The starting design was a 64-residue minibinder with three helices, set against a bacterial CMP/dCMP-type deaminase domain-containing protein.

Target sequence: MATDQDRTLMKEAIRLMREAGVVNKSGGPFGAVIAKDGKVVSASGNSVVRDLDPSAHAEVNAIRAACKALGTWDLTGCVMYTSCECCPMCYATAYWAGIRKVFYAAAWSDYSDLFSDQEINEDMQKSRDEREIQLTQILQDEACSVWKEFRLLPDGARY

Starting binder sequence: DEYEFGSSMVEAYFASFGNSEEKQKALYEPAKEEAEEAKAEGKENAYKFYSAMKDYVYEEYLSQ

This is the structural model for those sequences.
Amino acid sequence: MATDQDRTLMKEAIRLMREAGVVNKSGGPFGAVIAKDGKVVSASGNSVVRDLDPSAHAEVNAIRAACKALGTWDLTGCVMYTSCECCPMCYATAYWAGIRKVFYAAAWSDYSDLFSDQEINEDMQKSRDEREIQLTQILQDEACSVWKEFRLLPDGARY
Amino acid sequence: DEYEFGSSMVEAYFASFGNSEEKQKALYEPAKEEAEEAKAEGKENAYKFYSAMKDYVYEEYLSQ
């Protein structure tokens, strides 16, 4: 299933993993590469610490960079190589971008004593009333008025 | 072609990390080692990829 080219690009993602976590310490040791049609489109590492941004995971950085490089939010046909198994945020971001093929190297169990997705994964399985993040609804009618306006737009965004 | 594959890796890296001499060398040295290893192991596609990386960095940046 994986080609020699897939293994080569994974080696590059692992090199970025080392740069981020061991050499530059821009964040945890995570790297990602995105490719399409025989070209590398983006290459990134985790930069959570450097950027003071809890969402700056290697995959998210790579997806943002790939979208800029291709001039689109649609990454259909791209393949992502990520050094470590995706967290829920990175999975959802890839899913929304249209990425459907992802290779990973380290599994969650290889590093969960240092970085763990267990708590968020468990929390998301709970009903909304039982989750740690409590959502309170206010001003629903005012927000719904905006949705009425949007539905009437002939050129409102769809994605 | 494999030259565009390797050269695109270089440009993707620089877009994320900048292209200082430190970053140029951080790509060049490992790519050179990987190319030599791939050649010794008969891994032709990896050899072409890493050779393209090291040659592109050298010709476009380091030889300046």

The binder's first helix lay along a target strand, where binder S8 and S16 hydrogen-bonded to the backbone of target V40 and A43. Binder F5, M9, Y13 and F17 spanned the surface between that strand and a neighbouring target helix. From the second helix, binder E34 formed a salt bridge with target K11, and from the third, F49 and Y50 rested against target T8 and E12.

All structures and binding outcomes described here were computed, not measured.

## Candidate 1: E2D

Binder E2, in the first helix, had no steady contact with the target. E2D was predicted to leave binding unchanged. The shorter acid found no partner either, and the starting design remained the running best.

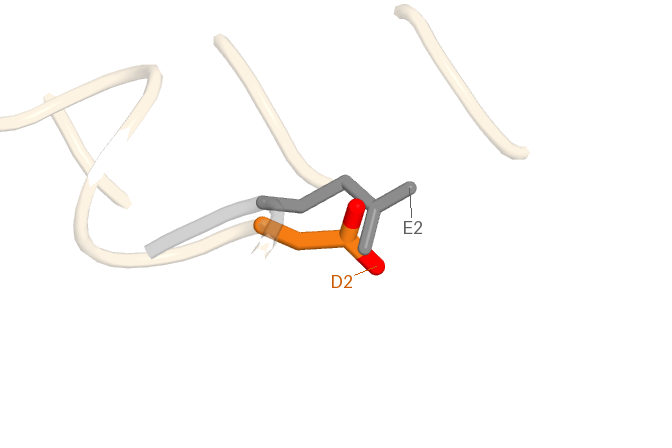
E2D, with the old side chain gray and the new one orange; target residues, blue in these close-ups, are too distant to appear here. Each close-up shows one of several predicted models, with close polar atoms joined by dashes; a bond that most other predictions lack is treated as absent in the text.

## Candidate 2: N45T

Binder N45, in the third helix, also lacked a steady contact. For the N45T variant, the predicted strength of binding grew. Threonine met target D4 and Q5, its branched side chain probably fitting the start of the target helix more snugly. This became the running best.

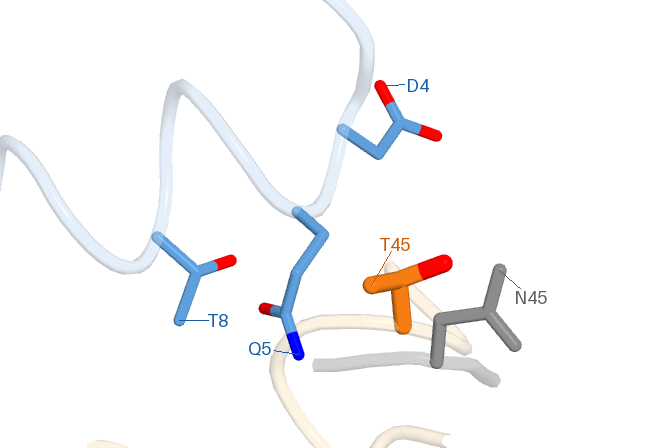
N45T with target D4, Q5 and T8.

## Candidate 3: A46Y

Next door, binder A46 only grazed target T8. Compared with the running best, A46Y was predicted to reduce affinity sharply. The ring reached target D4, T8 and K11, but binder Y50 lost its contact with T8, suggesting too little room for a large residue.

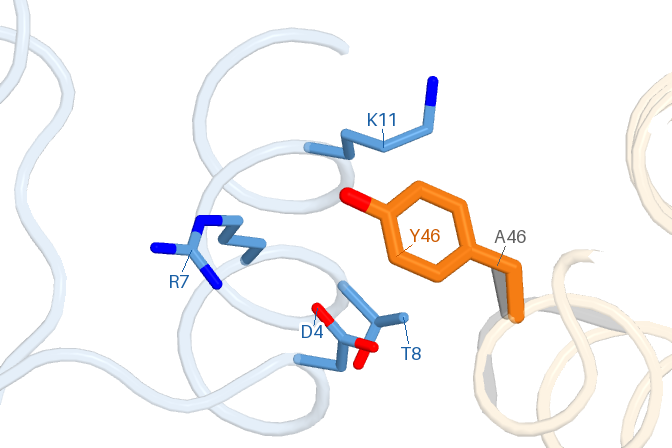
A46Y with target D4, R7, T8 and K11.

## Candidate 4: L27E

Binder L27, in the second helix, brushed target R15. Variant L27E behaved as a severely compromised binder in the prediction. It could not be placed on the target with confidence, so there were no reliable contacts to explain why.

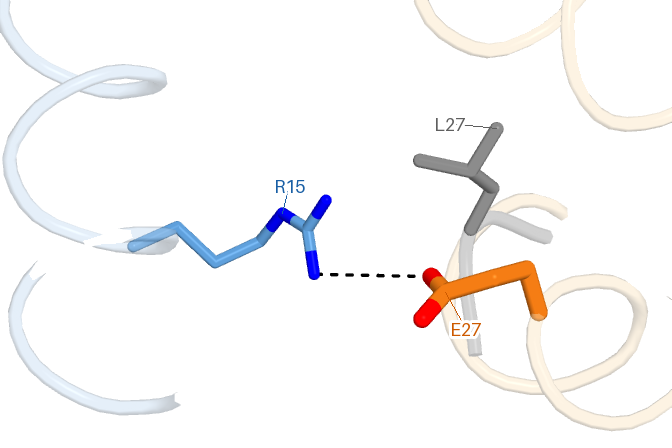
L27E with target R15.

## Candidate 5: E4Y

Binder E4, in the first helix, lay against target K39 and formed a salt bridge with it. E4Y greatly weakened predicted binding. No dependable binding arrangement emerged, though removing the lysine's charge partner may have contributed.

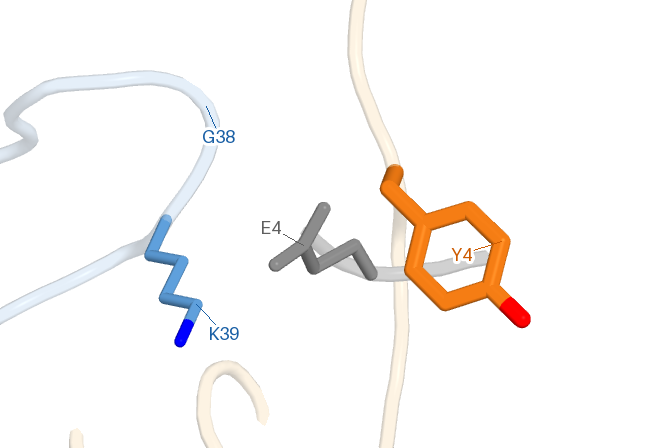
E4Y, laid onto the earlier design's pose, with target G38 and K39.

## Candidate 6: E2L

In the running best, binder E2 made only glancing contact with target Q5. For the E2L variant, the computed strength of binding shrank considerably. Leucine settled against Q5, while binder F5 gained target V40 and binder M9 lost target V33. These shifts hardly explain the drop, although aspartate's earlier acceptance hints that the position prefers an acid.

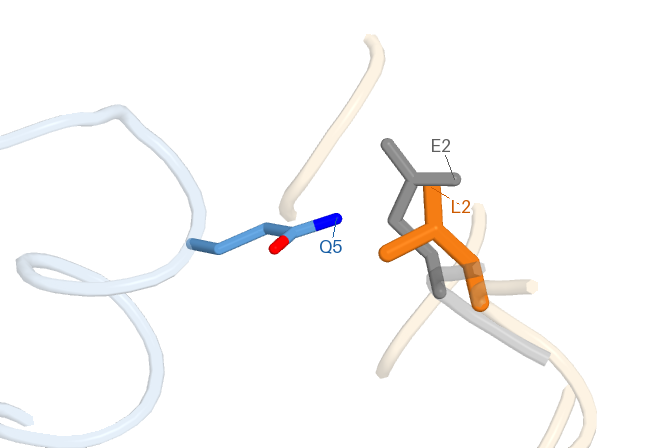
E2L with target Q5.

## Candidate 7: E4D and E34M

Binder E4 and E34 formed salt bridges with target K39 and K11, respectively. Together, E4D and E34M were predicted to reduce affinity. The aspartate only skimmed target G38, and the methionine touched K11 without offering a charge, while binder K43 now sat near that like-charged lysine. Losing both bridges probably hurt, but the two substitutions could not be judged separately.

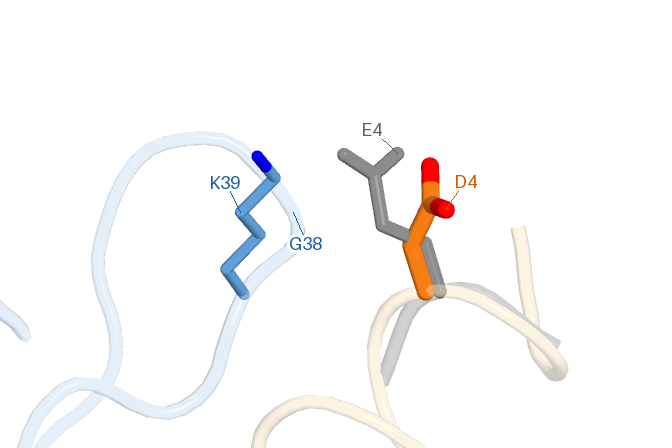
E4D with target G38 and K39.

## Candidate 8: Y13W

Binder Y13, in the first helix, lay against target L16 and E19 and hydrogen-bonded to E19. Variant Y13W was modelled as a poorer binder. Tryptophan added contact with target R15, which also paired with binder E34, but the hydrogen bond disappeared. So did the binder's bridge to target K39 and some packing along the strand, suggesting that the larger ring unseated the helix.

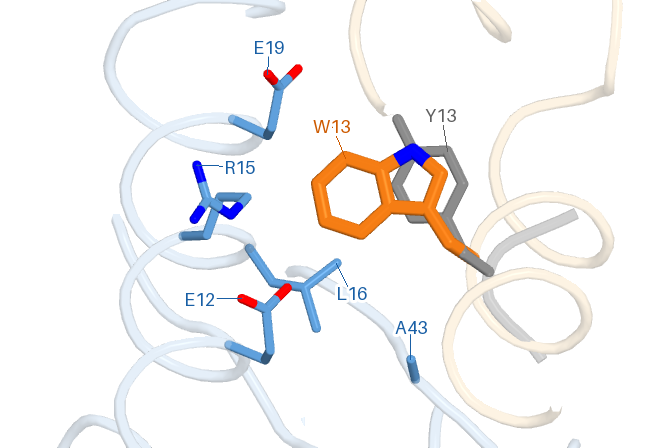
Y13W with target E12, R15, L16, E19 and A43.

## Candidate 9: P30Y

Binder P30, in the second helix, scarcely reached target R15. P30Y strengthened predicted binding. Tyrosine lay against target E12 and R15 and hydrogen-bonded to E12, and binder Y13 also gained contact with R15. A ring tipped with a hydroxyl likely suits these long, charged side chains, and removing proline may have steadied the helix. This became the running best.

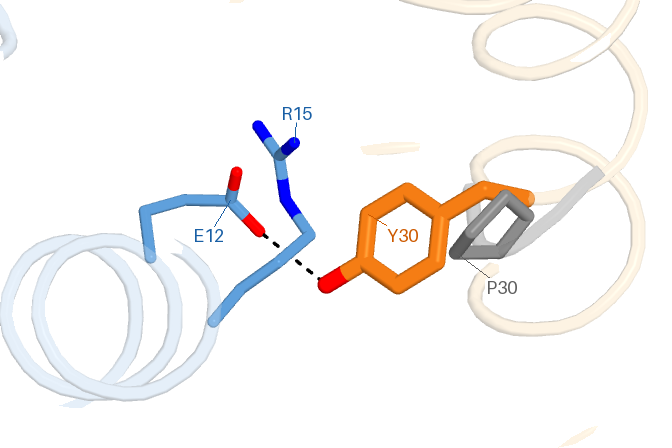
P30Y with target E12 and R15.

## Candidate 10: M9Y

Binder M9, in the first helix, touched target E12, V40 and A43. For the M9Y variant, the predicted strength of binding persisted. Tyrosine kept those partners and added a hydrogen bond to E12, perhaps offset by binder Y13 losing target R15 and binder Y50 losing target K11. Methionine stayed.

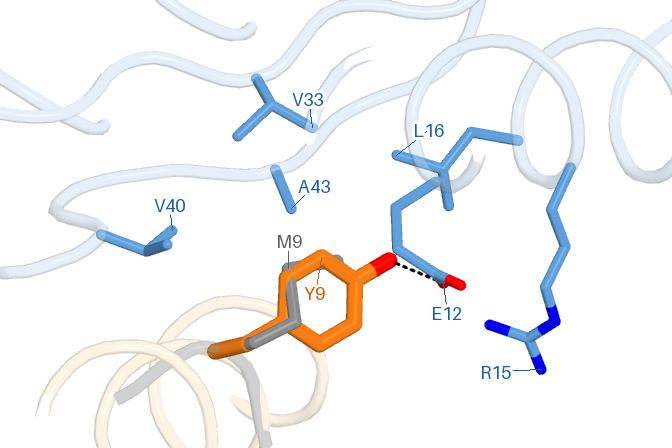
M9Y with target E12, R15, L16, V33, V40 and A43.

## Candidate 11: F5L

Binder F5, in the first helix, nestled among target Q5, L9, G38 and K39. Compared with the running best, F5L was predicted to preserve affinity. Leucine kept these contacts and added target V40, while binder M9 regained target V33. The site apparently needed hydrophobic bulk more than a ring. The running best did not change.

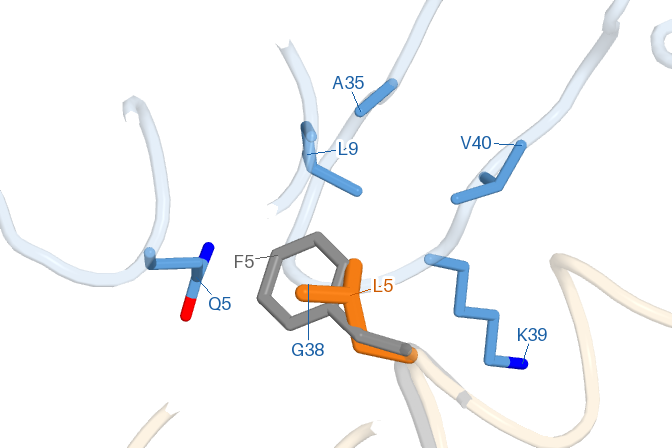
F5L with target Q5, L9, A35, G38, K39 and V40.

## Candidate 12: F5L and L27E

Binder F5 still sat between the target's helix and strand, and binder L27 still brushed target R15. The variant combining F5L and L27E behaved as an improved binder in the prediction. Leucine repeated its earlier contacts, and the glutamate formed a salt bridge with R15.

Since F5L alone had been neutral, the bridge probably supplied the gain. Yet L27E had fared very badly in candidate 4, so its value seems to depend on its surroundings, possibly on binder Y30 now lying against R15. Both substitutions entered the running best.

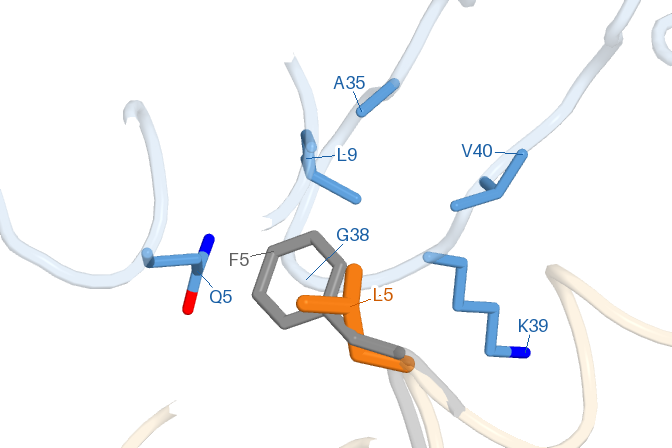
F5L with target Q5, L9, A35, G38, K39 and V40.

## Candidate 13: F17T and Y50N

Binder F17 touched target L16, while binder Y50 lay against target T8, K11 and E12 and hydrogen-bonded to E12. F17T with Y50N left predicted binding about the same. Threonine merely grazed target E19, and asparagine only just reached E12. The contacts do not explain this tolerance, though binder Y30 may have covered for the lost hydrogen bond. Neither substitution was kept.

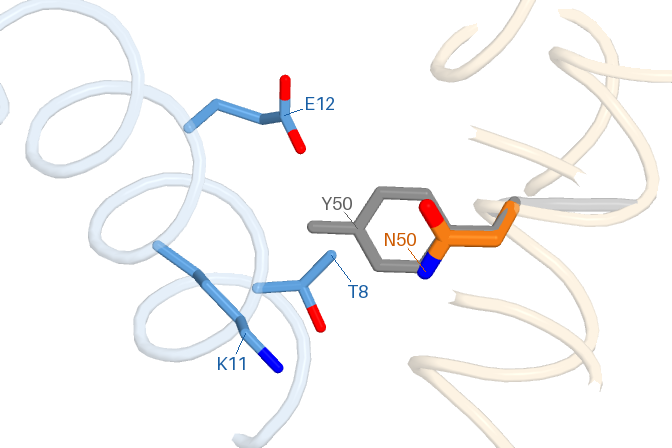
Y50N with target T8, K11 and E12.

## Candidate 14: F49Y

Binder F49, in the third helix, pressed against target T8, L9 and E12. For the F49Y variant, the expected strength of binding shrank. The ring kept T8 and E12 but lost L9, plausibly because a hydroxyl is unwelcome beside that leucine.

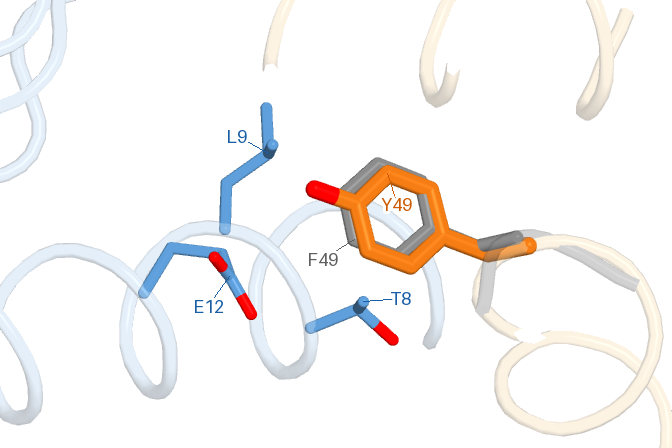
F49Y with target T8, L9 and E12.

## Candidate 15: L5F and F49I

Binder L5 and F49 both touched target L9, with L5 also reaching the strand and F49 the target's T8 and E12. L5F with F49I was predicted to reduce affinity steeply. Phenylalanine lost target V40, isoleucine retained only T8, and binder E4 lost its bridge to target K39. Position 5 had accepted either residue before, which points toward F49I, although it was never tested alone.

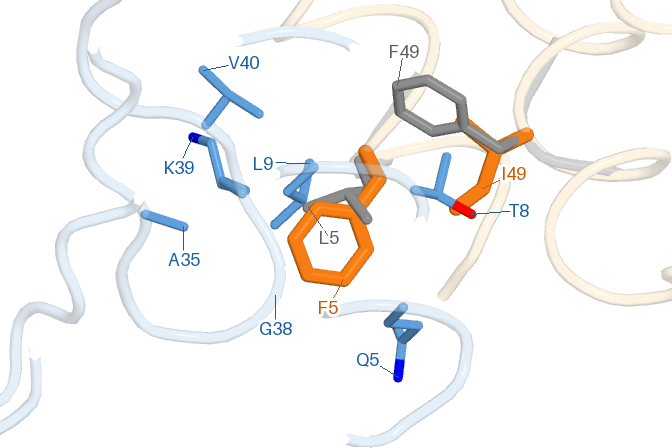
L5F and F49I with target Q5, T8, L9, A35, G38, K39 and V40.

## Candidate 16: M9Y and T45V

Binder M9 contacted target E12, V33, V40 and A43, and binder T45 contacted target D4 and Q5. The variant with M9Y and T45V was modelled as equivalent to the running best. Tyrosine again hydrogen-bonded to E12 but missed V33. Valine kept threonine's partners, suggesting that shape mattered more there than the hydroxyl. Neither was carried forward.

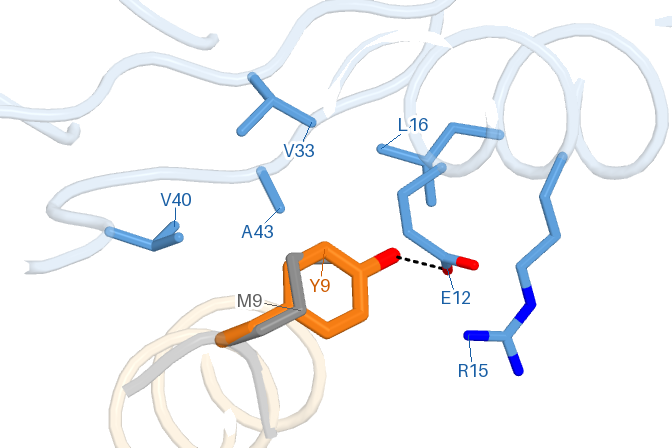
M9Y with target E12, R15, L16, V33, V40 and A43.

## Candidate 17: F17H

Binder F17, in the first helix, rested on target L16. F17H left computed binding essentially unchanged. Histidine only brushed target L16, E19 and A43, so this position probably contributed little. Phenylalanine stayed.

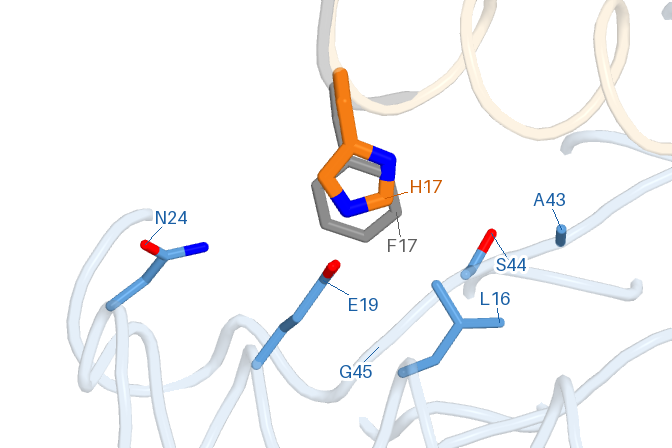
F17H with target L16, E19, N24, A43, S44 and G45.

## Candidate 18: E27R

Binder E27 formed the salt bridge with target R15. For the E27R variant, the predicted strength of binding fell sharply. Arginine paired with target E12 instead, and binder Y13 lost contact with R15. Putting a positive charge near R15 and giving up its partner likely cost more than the new bridge returned.

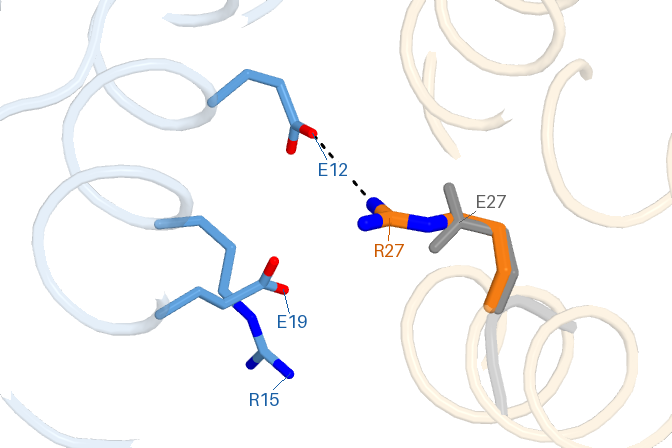
E27R with target E12, R15 and E19.

## Candidate 19: A12W

Binder A12, in the first helix, sat against S42 on the target strand. Compared with the running best, A12W was predicted to reduce affinity. Tryptophan spread over target V40 through A43, reached A65 and A69, and hydrogen-bonded to the V40 backbone. However, binder E4 lost target K39 and binder L5 lost V40, as though the bulky ring had levered that end of the helix away.

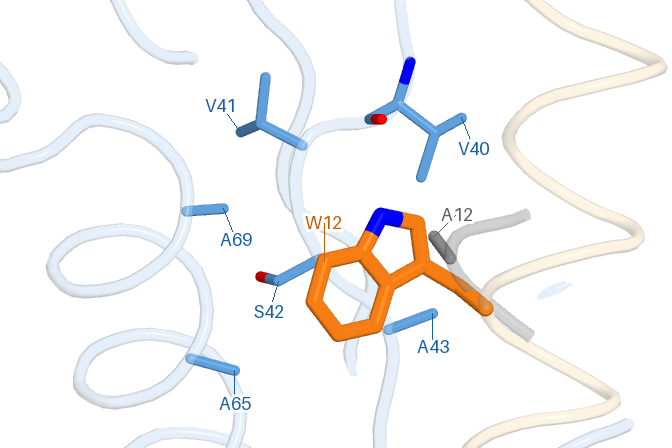
A12W with target V40, V41, S42, A43, A65 and A69.

## What this target wants from a binder

The overall best was candidate 12, carrying F5L, L27E, P30Y and N45T. Its interface was modelled with confidence, and its predicted binding was far better than that of the starting design.

Final binder sequence: DEYELGSSMVEAYFASFGNSEEKQKAEYEYAKEEAEEAKAEGKETAYKFYSAMKDYVYEEYLSQ

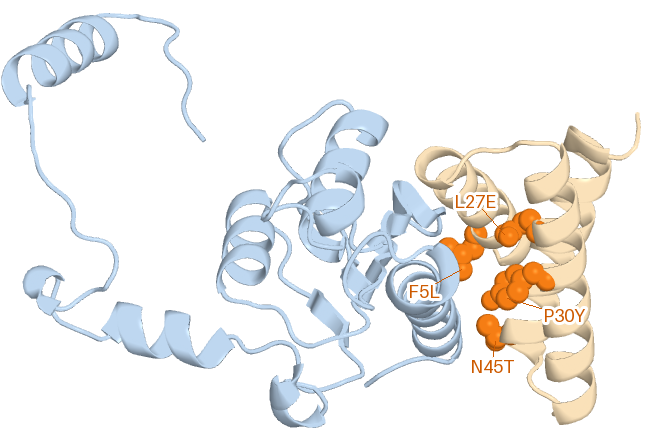
The final complex, with the target pale blue, the binder pale orange and the side chains that differ from the start as orange spheres.

Along the target strand, the predictions favor a closely seated first helix, with an acid at binder position 2, glutamate at 4 for target K39, leucine or phenylalanine at 5, methionine or tyrosine at 9, and a small residue at 12. Binder S8 and S16 hydrogen-bonded to the strand's backbone but were never varied.

Along the target helix, they favor tyrosines at binder positions 13 and 30 for target E19 and E12, and phenylalanine at 49 against target L9. Position 45 suited a small branched residue, and 46 did better as alanine. Glutamate at 27 paired usefully with target R15, but only in a design that also had Y30 and L5. Binder E34 seems worth keeping for target K11, although it was never changed alone. Position 17 was permissive, as was 50 in its one paired test.

The predictions argue against bulky rings at binder positions 12 and 46, tryptophan at 13, a hydroxyl on the ring at 49, leucine at 2, arginine at 27, and giving up the bridge to target K39. Added contacts often came with weaker predicted binding when established ones were lost.